# Side-chain changes in a helical minibinder against an RnfC barrel sandwich hybrid domain

A binder at this site had to meet several kinds of chemistry at once. Aromatic rings lay beside glycine-rich stretches that offered little except backbone, and charged side chains bordered both. The problem was to cover the nonpolar surface without leaving polar groups buried and unpaired. The target was an RnfC barrel sandwich hybrid domain-containing protein from a Bacillota bacterium, and the binder had 67 residues. All structures and changes in binding described here were predicted by a computational model, not measured.

Target sequence: MSPDGEGSKQQHGRQCEEGSRVVTVAVEATGGTRVRPGDRVRRGQDLGVAPDFGGRVVCPVSGTVEACGFDPARHVFEITIVADE

Starting binder: PSFKKVFKEKLEEFPPEMRKEMIKFRNSFEKFVEQQGEDDPDKIMKDFLKSMEVLQKKLERRLRERQ

The predicted pose of the binder on its target:
Amino acid sequence: MSPDGEGSKQQHGRQCEEGSRVVTVAVEATGGTRVRPGDRVRRGQDLGVAPDFGGRVVCPVSGTVEACGFDPARHVFEITIVADE
Amino acid sequence: PSFKKVFKEKLEEFPPEMRKEMIKFRNSFEKFVEQQGEDDPDKIMKDFLKSMEVLQKKLERRLRERQ
Repeated sequence: MSPDGEGSKQQHGRQCEEGSRVVTVAVEATGGTRVRPGDRVRRGQDLGVAPDFGGRVVCPVSGTVEACGFDPARHVFEITIVADE
Repeated sequence: PSFKKVFKEKLEEFPPEMRKEMIKFRNSFEKFVEQQGEDDPDKIMKDFLKSMEVLQKKLERRLRERQ
């Protein structure tokens, strides 16, 4: 017989909506990627030349590079970043 | 046919003012392929040649815009 019967517990204290998110950034392939999978990156870090030689691309979030891909039809590398928080 | 030989032949089809950018792309692409560990030579060559065509069109557009 257990005397501790009360207590509907509510443990839902935190959170809600933050969570990791994934963003993809394209850079003009002639300039190469400046990062590799596994690298840490910071918001504002220069990632290279924008597609179609349109200026510079800066990293939109801080996080870790998950993958680098290549799209030959657009002549770009695509950098996939998992954002911190 | 080796990748290096095919690139050399392709490079000669373009005006000298485009060649520097094409060499930069070749270097960037070789580095990317090494990082990825991709070993399918037909896929590597197909992707490279397709992207060289796209690069040529981008460079031609830039030259026309200077006029």

In the starting model, the binder's second helix lay along target A29, T30 and G32 and the strand from C68 to F70. Its third helix crossed the target's P72–H75 turn and reached E28, D52 and F53. Each variant was made from, and compared with, the best design so far.

## L55→F

The L55→F variant underperformed in silico. In the third helix, leucine had rested against target F53 and H75. Phenylalanine kept H75 but exchanged F53 for T30, while binder L59 lost its contact with F53 and K58 stopped packing against target D52. The larger ring probably disturbed its neighbours' fit, and the change was dropped.

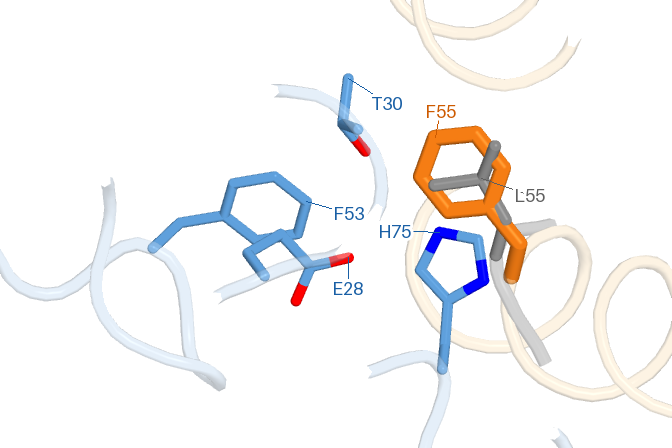
L55→F beside target E28, T30, F53 and H75, with the old side chain gray, the new one orange and target residues blue, as in the other close-ups. Each close-up shows one of several predicted models, with close polar atoms joined by dashes; the text counts only contacts that most of the models share.

## E21→Q + Q36→M

Together, E21→Q + Q36→M were predicted to be harmless but no improvement. Both lay in the second helix. Glutamine 21 only grazed target T30, where glutamate had packed. Methionine 36 settled against target R36, P37 and C68, whereas glutamine had just brushed C68. The added contact brought no net gain, and neither change was kept.

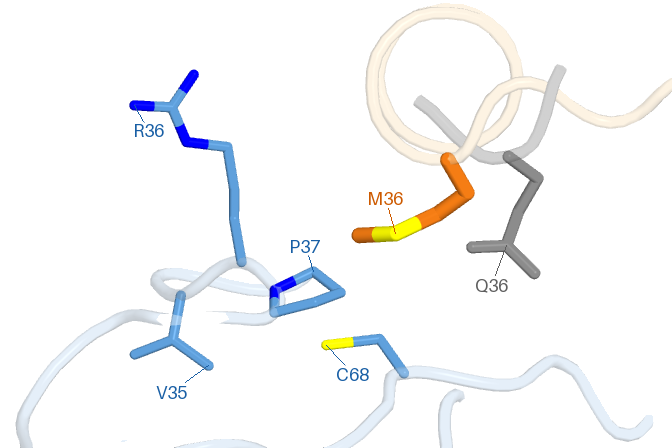
Q36→M with target V35, R36, P37 and C68.

## S28→G + R61→F

The combination S28→G + R61→F was predicted to be harmful. In the second helix, S28 had hydrogen-bonded to the backbone of target T30 and G32, and glycine left only glancing contact with G32 and F77. In the third, R61 had formed a salt bridge with target D52, whereas phenylalanine found no lasting partner. Either polar loss could have been responsible, and both changes were discarded.

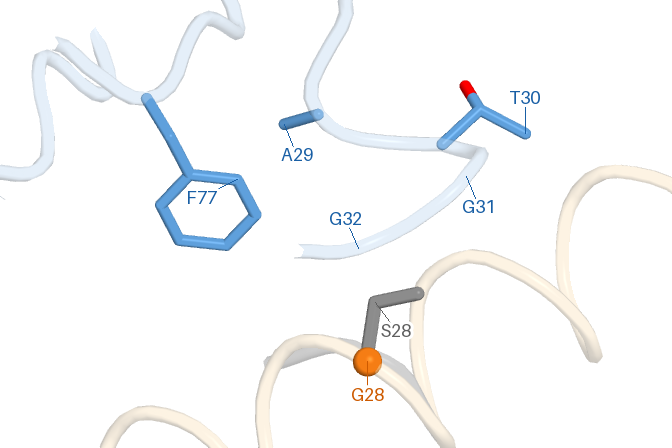
S28→G with target A29, T30, G31, G32 and F77.

## S51→M

S51→M underperformed by a wide margin in silico. This third-helix serine had sat against target F70 and P72, hydrogen-bonding to the P72 backbone and to H75, which its own backbone also bonded. With methionine, the model could not place the binder reliably. A long side chain without a hydroxyl probably could neither fit this space nor satisfy its polar groups, so serine stayed.

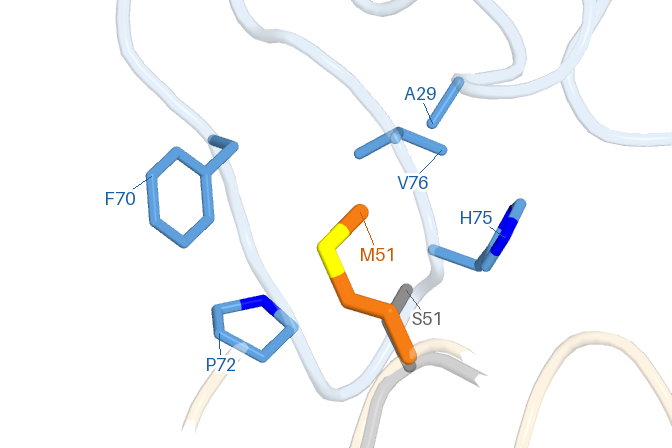
S51→M with target A29, F70, P72, H75 and V76.

## K24→R + F32→W

With K24→R + F32→W, the binder outperformed the starting design in silico. Tryptophan retained the phenylalanine's packing on target C68, G69, F70 and F77 and added a hydrogen bond to the C68 backbone. An indole offers both a broad face and an NH donor, which plausibly suited this strand. Arginine 24, earlier in the same helix, only skimmed target T30 and G31, where lysine had packed on T30. The contacts pointed to tryptophan, but neither change was tested alone. Both were carried forward.

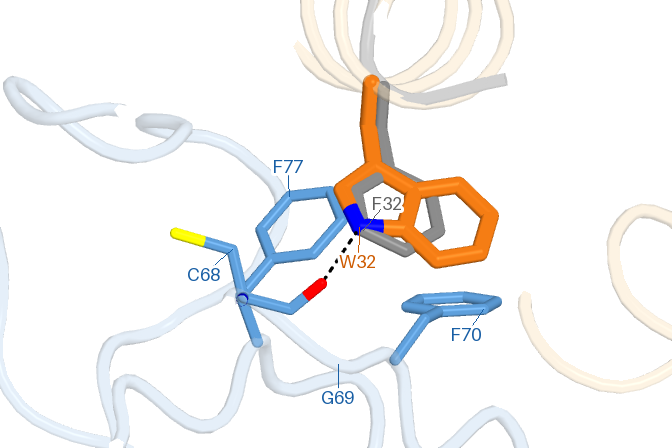
F32→W with target C68, G69, F70 and F77.

## K31→R

K31→R made no appreciable difference in silico. Neither residue at this second-helix position engaged the target consistently, and the positive charge was conserved. Lysine was retained.

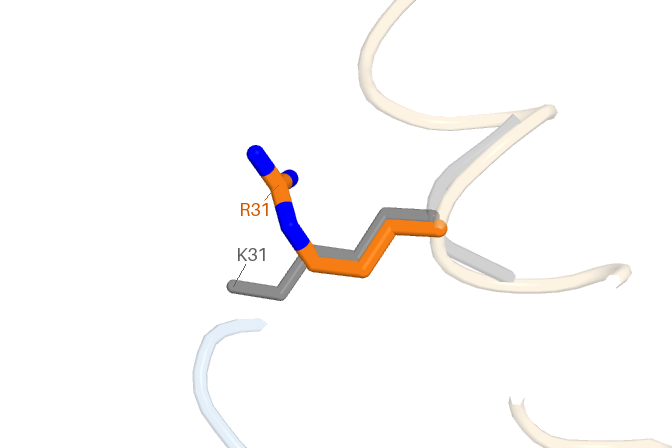
K31→R, with no target residue close enough to be drawn.

## R24→S + F25→M

The model judged R24→S + F25→M strongly harmful. Serine 24, like arginine, only brushed target T30. Methionine 25 reached the same target residues as phenylalanine, namely A29, T30, F70 and H75, yet binder S51 lost its hydrogen bonds to P72 and H75. The rigid ring may have supported the neighbouring helix against the target turn, although the paired change left this uncertain. The variant was set aside.

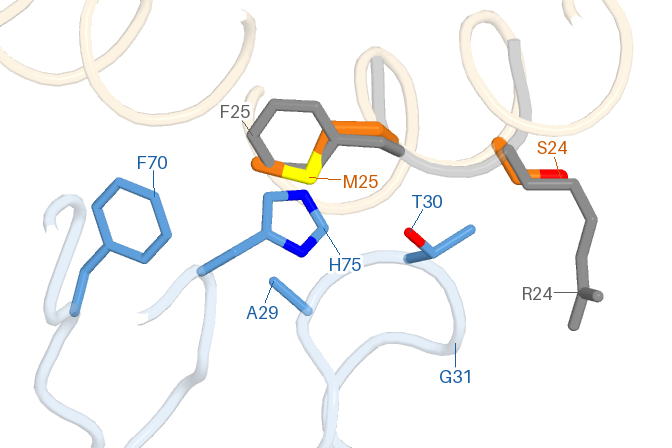
R24→S + F25→M with target A29, T30, G31, F70 and H75.

## W32→M

W32→M was predicted to be harmful. Methionine still touched target C68 and F77 but gave up G69, F70 and the hydrogen bond to the C68 backbone. New packing of binder S28 on target F77, and of binder Q35 on target P37, did not compensate. A narrow, flexible chain apparently covered the strand less well than the indole, which was kept.

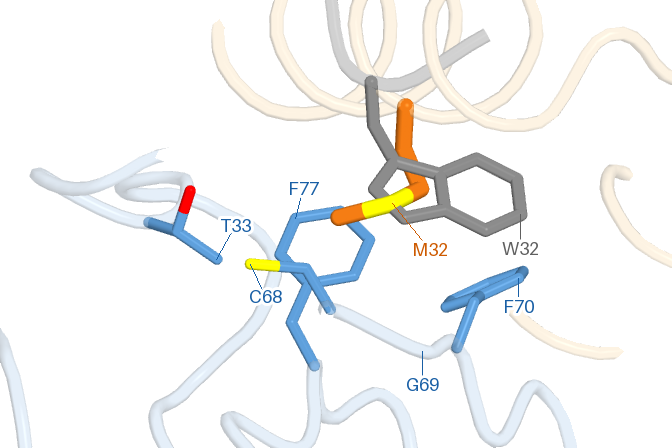
W32→M with target T33, C68, G69, F70 and F77.

## S28→N

The S28→N variant outperformed the best design so far in silico. Asparagine preserved the hydrogen bond to the backbone of target T30 and packed against G32 instead of bonding to it. Binder S51 also lost its bond to the target P72 backbone, so additional hydrogen bonding did not explain the gain. The amide may simply have filled this shallow site better while remaining polar. N28 was carried forward.

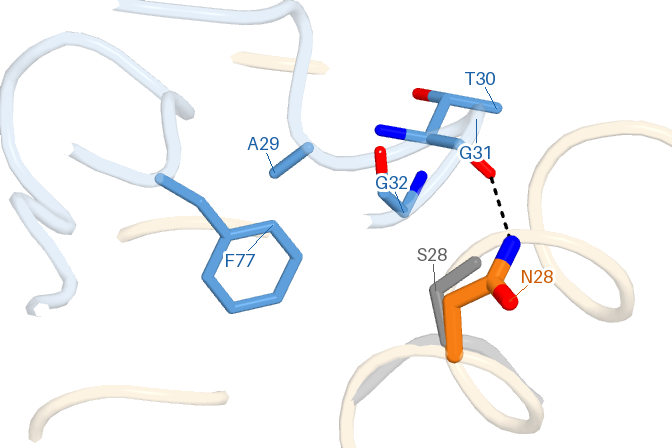
S28→N with target A29, T30, G31, G32 and F77.

## P41→E

P41→E was predicted to be harmless, without being helpful. This third-helix position made no persistent target contact as either proline or glutamate, so the new charge had no evident partner. Proline remained.

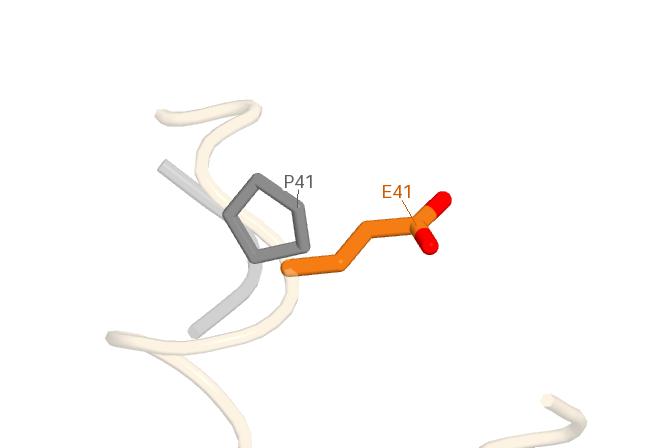
P41→E, which had no target residue near enough to show.

## Q36→L + D47→A

In silico, Q36→L + D47→A underperformed. By this stage binder Q36 was hydrogen-bonding to the backbone of target C68, and leucine, which has no polar side-chain group, made no stable contact. Alanine 47 in the third helix still packed on target F70 and P72, as aspartate had, and binder N28 gained a bond to the target G31 backbone. The lost glutamine bond was a possible cause, though D47→A could not be cleared. Neither change was adopted.

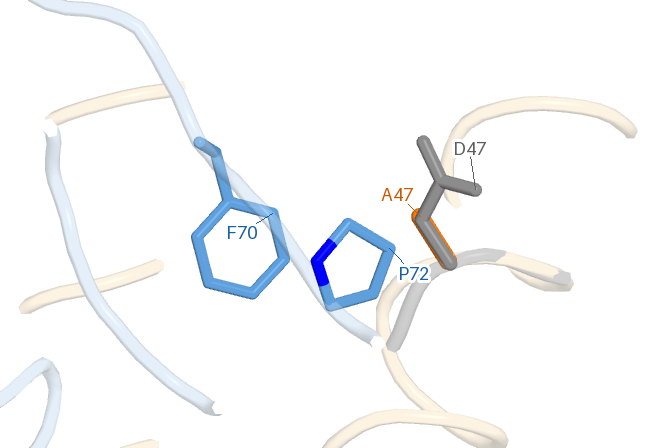
D47→A with target F70 and P72.

## F29→V + L55→N

A large predicted loss followed F29→V + L55→N. Valine in the second helix still met target F70, while asparagine kept target H75 but lost F53. The surroundings rearranged: binder N28 gained a bond to the target A29 backbone and packing on F77, and binder S51 regained its P72 bond but lost its backbone bond to H75. Binder F25 and K50 came away from target T30 and P72, respectively. Removing hydrophobic bulk from both helices probably loosened the fit, and the pair was rejected.

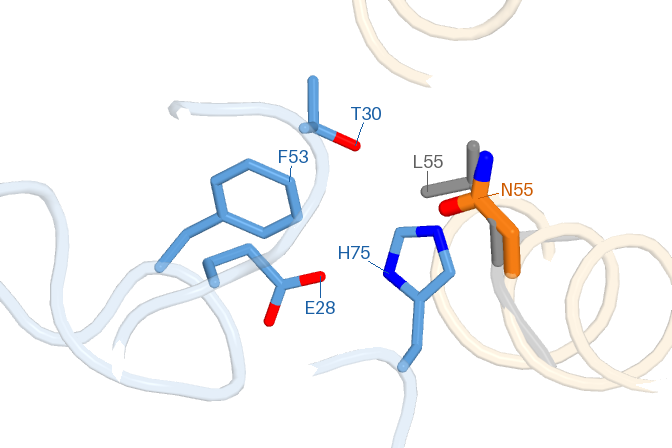
L55→N with target E28, T30, F53 and H75.

## E21→Q + S51→R

E21→Q + S51→R underperformed severely in silico. No dependable binding arrangement emerged to replace the contacts of E21 with target T30 and of S51 with target F70, P72 and H75. E21→Q had been tolerated in an earlier pair, so arginine was the likelier cause, presumably being too long for the site, as methionine had seemed to be. Both changes were dropped.

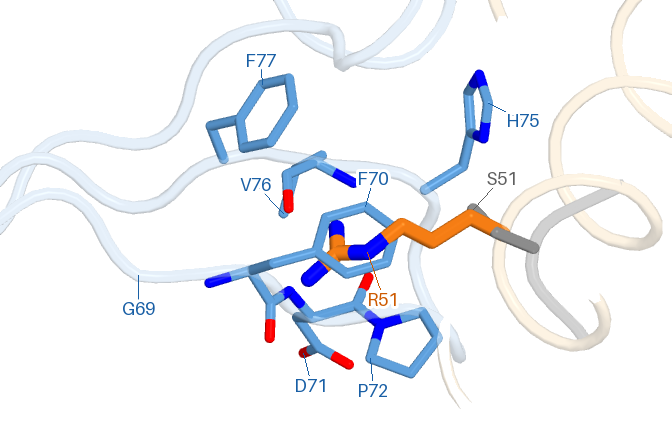
S51→R laid onto the earlier design's pose, with target G69, F70, D71, P72, H75, V76 and F77.

## W32→H

Making the change W32→H was predicted to be harmful. Histidine packed on target G69, F70 and F77 but lost both the packing and the hydrogen bond at C68. Although an imidazole can also donate a hydrogen bond, it was probably too small to span the patch. Tryptophan stayed.

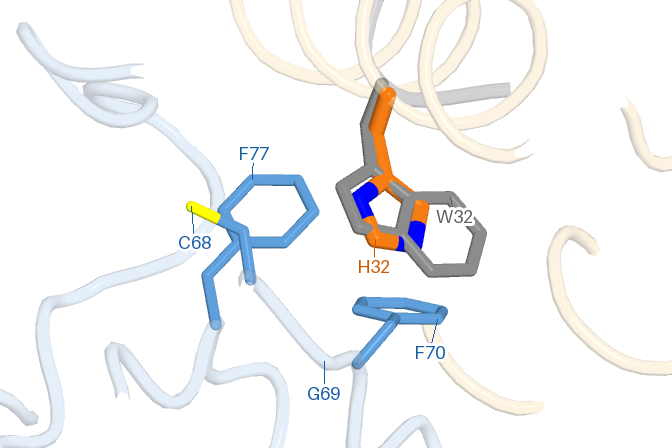
W32→H with target C68, G69, F70 and F77.

## M18→F + E21→D

The pair M18→F + E21→D was predicted to be helpful. Position 18 in the second helix had no regular target contact before or after, and aspartate 21 packed on target T30 as glutamate had. The contacts did not explain the gain, and neither change could be credited separately. Both entered the best design so far.

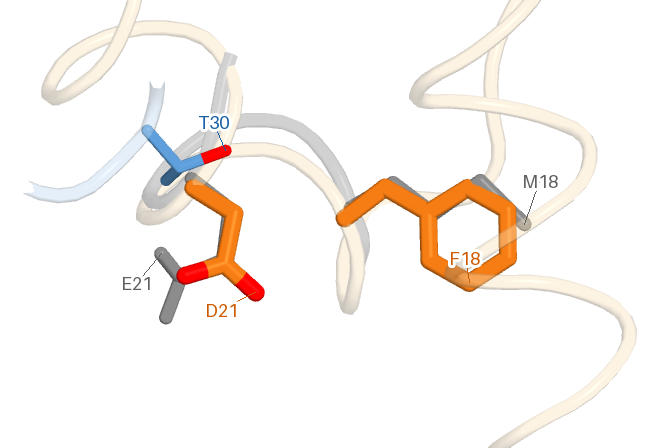
M18→F + E21→D with target T30.

## S51→D + K58→E

For S51→D + K58→E, the prediction was strongly harmful, and the binder could not be positioned with confidence. In the third helix, K58 had formed salt bridges with target E28 and D52, bonded to the R74 backbone and packed on D52, F53 and H75. Glutamate would have set like charges together there. Aspartate 51 would have pressed a carboxylate against target F70 and P72 in place of the hydroxyl. Either could have sufficed, and neither was kept.

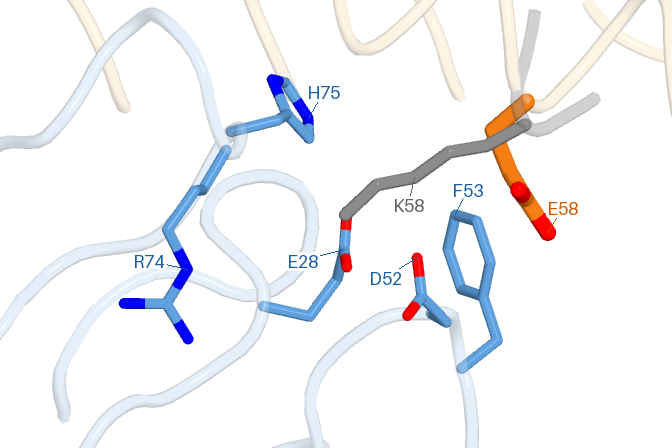
K58→E laid onto the earlier design's pose, with target E28, D52, F53, R74 and H75.

## Q35→E

Q35→E performed about as well in silico as the best design so far. Glutamate in the second helix kept the glutamine's packing on target R36 and added a salt bridge to it. An ion pair at the edge of an interface competes with water, which may explain the lack of benefit. Glutamine was retained.

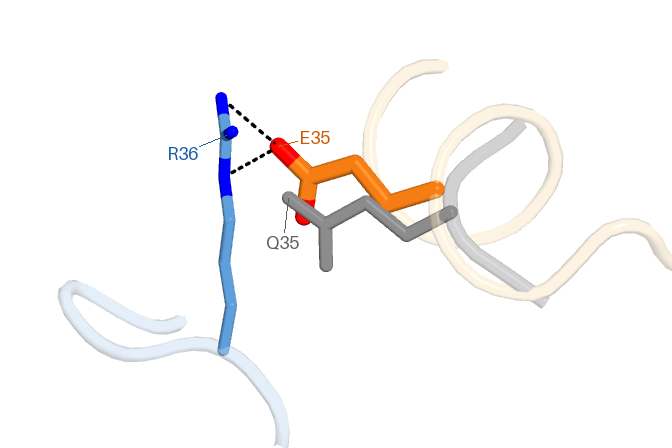
Q35→E with target R36.

## F25→L + R62→Y

The F25→L + R62→Y variant underperformed badly in silico. F25 had lain among target A29, T30, F70 and H75, and R62, near the end of the third helix, against target F53. No reliable complex was obtained after the changes. This second large loss on replacing F25 suggested a need for its ring, but again another change accompanied it. The variant was discarded.

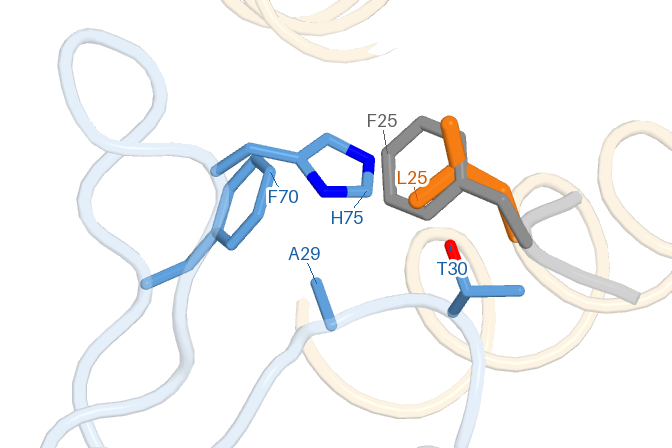
F25→L with target A29, T30, F70 and H75.

## N28→L + Q35→E

N28→L + Q35→E was predicted to be very harmful. Leucine packed on target T30 and G32 but could not reproduce the asparagine's backbone hydrogen bond, and glutamate 35 now only grazed target R36. Binder R24 gained a bond to the target T30 backbone, while binder F25 and D47 lost packing on target T30 and F70, respectively. Since Q35→E alone had been harmless, leucine was the probable cause, placing nonpolar bulk against a polar backbone. Neither change was kept.

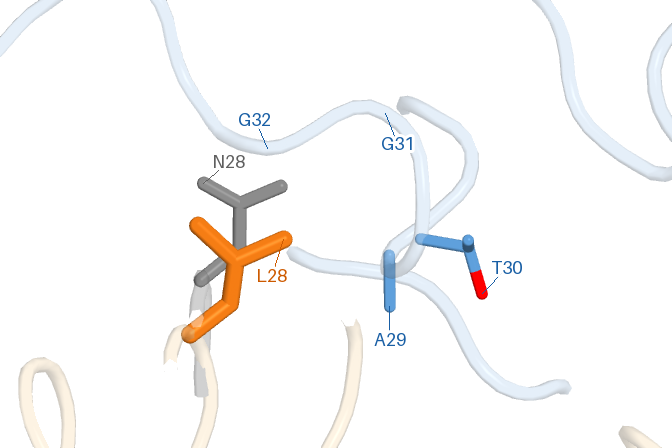
N28→L with target A29, T30, G31 and G32.

## The final design and the preferences of the site

The best design overall carried M18→F + E21→D + K24→R + S28→N + F32→W. It far outperformed the starting binder in silico, and its interface was predicted with confidence.

Final binder: PSFKKVFKEKLEEFPPEFRKDMIRFRNNFEKWVEQQGEDDPDKIMKDFLKSMEVLQKKLERRLRERQ

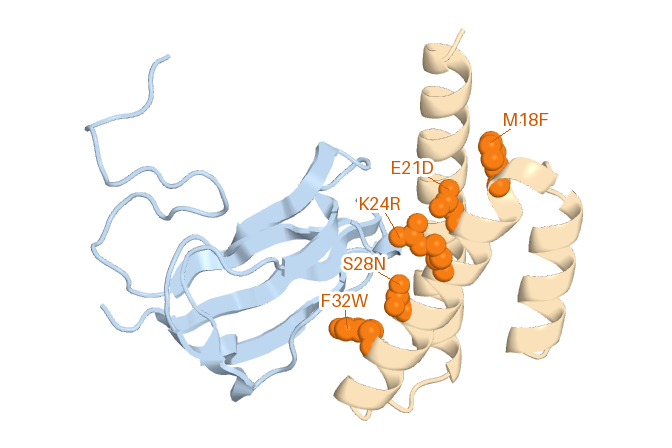
The final complex, with the target pale blue, the binder pale orange and the side chains that differ from the start shown as orange spheres.

On the binder's second helix, the predictions favored tryptophan at 32, spanning target C68, G69, F70 and F77 and bonding to the strand backbone, over methionine or histidine. At 28 they favored a compact polar residue, asparagine more than serine, able to bond to the target T30 backbone. Paired changes also supported keeping F25 and, less firmly, F29 and Q36.

On the third helix, they favored a small hydroxyl at 51, since every variant with a larger or charged residue there lost a reliable pose. Leucine at 55 suited target F53 and H75 better than phenylalanine did. Lysine at 58 complemented target E28 and D52, though its contribution was never isolated.

The changes to avoid, by these predictions, were those that crowded position 51, shrank the aromatic residues, removed the polar side chain at 28 or brought negative charge to the target's acidic pair. Extra peripheral contacts at 35 and 36 offered no evident computed gain.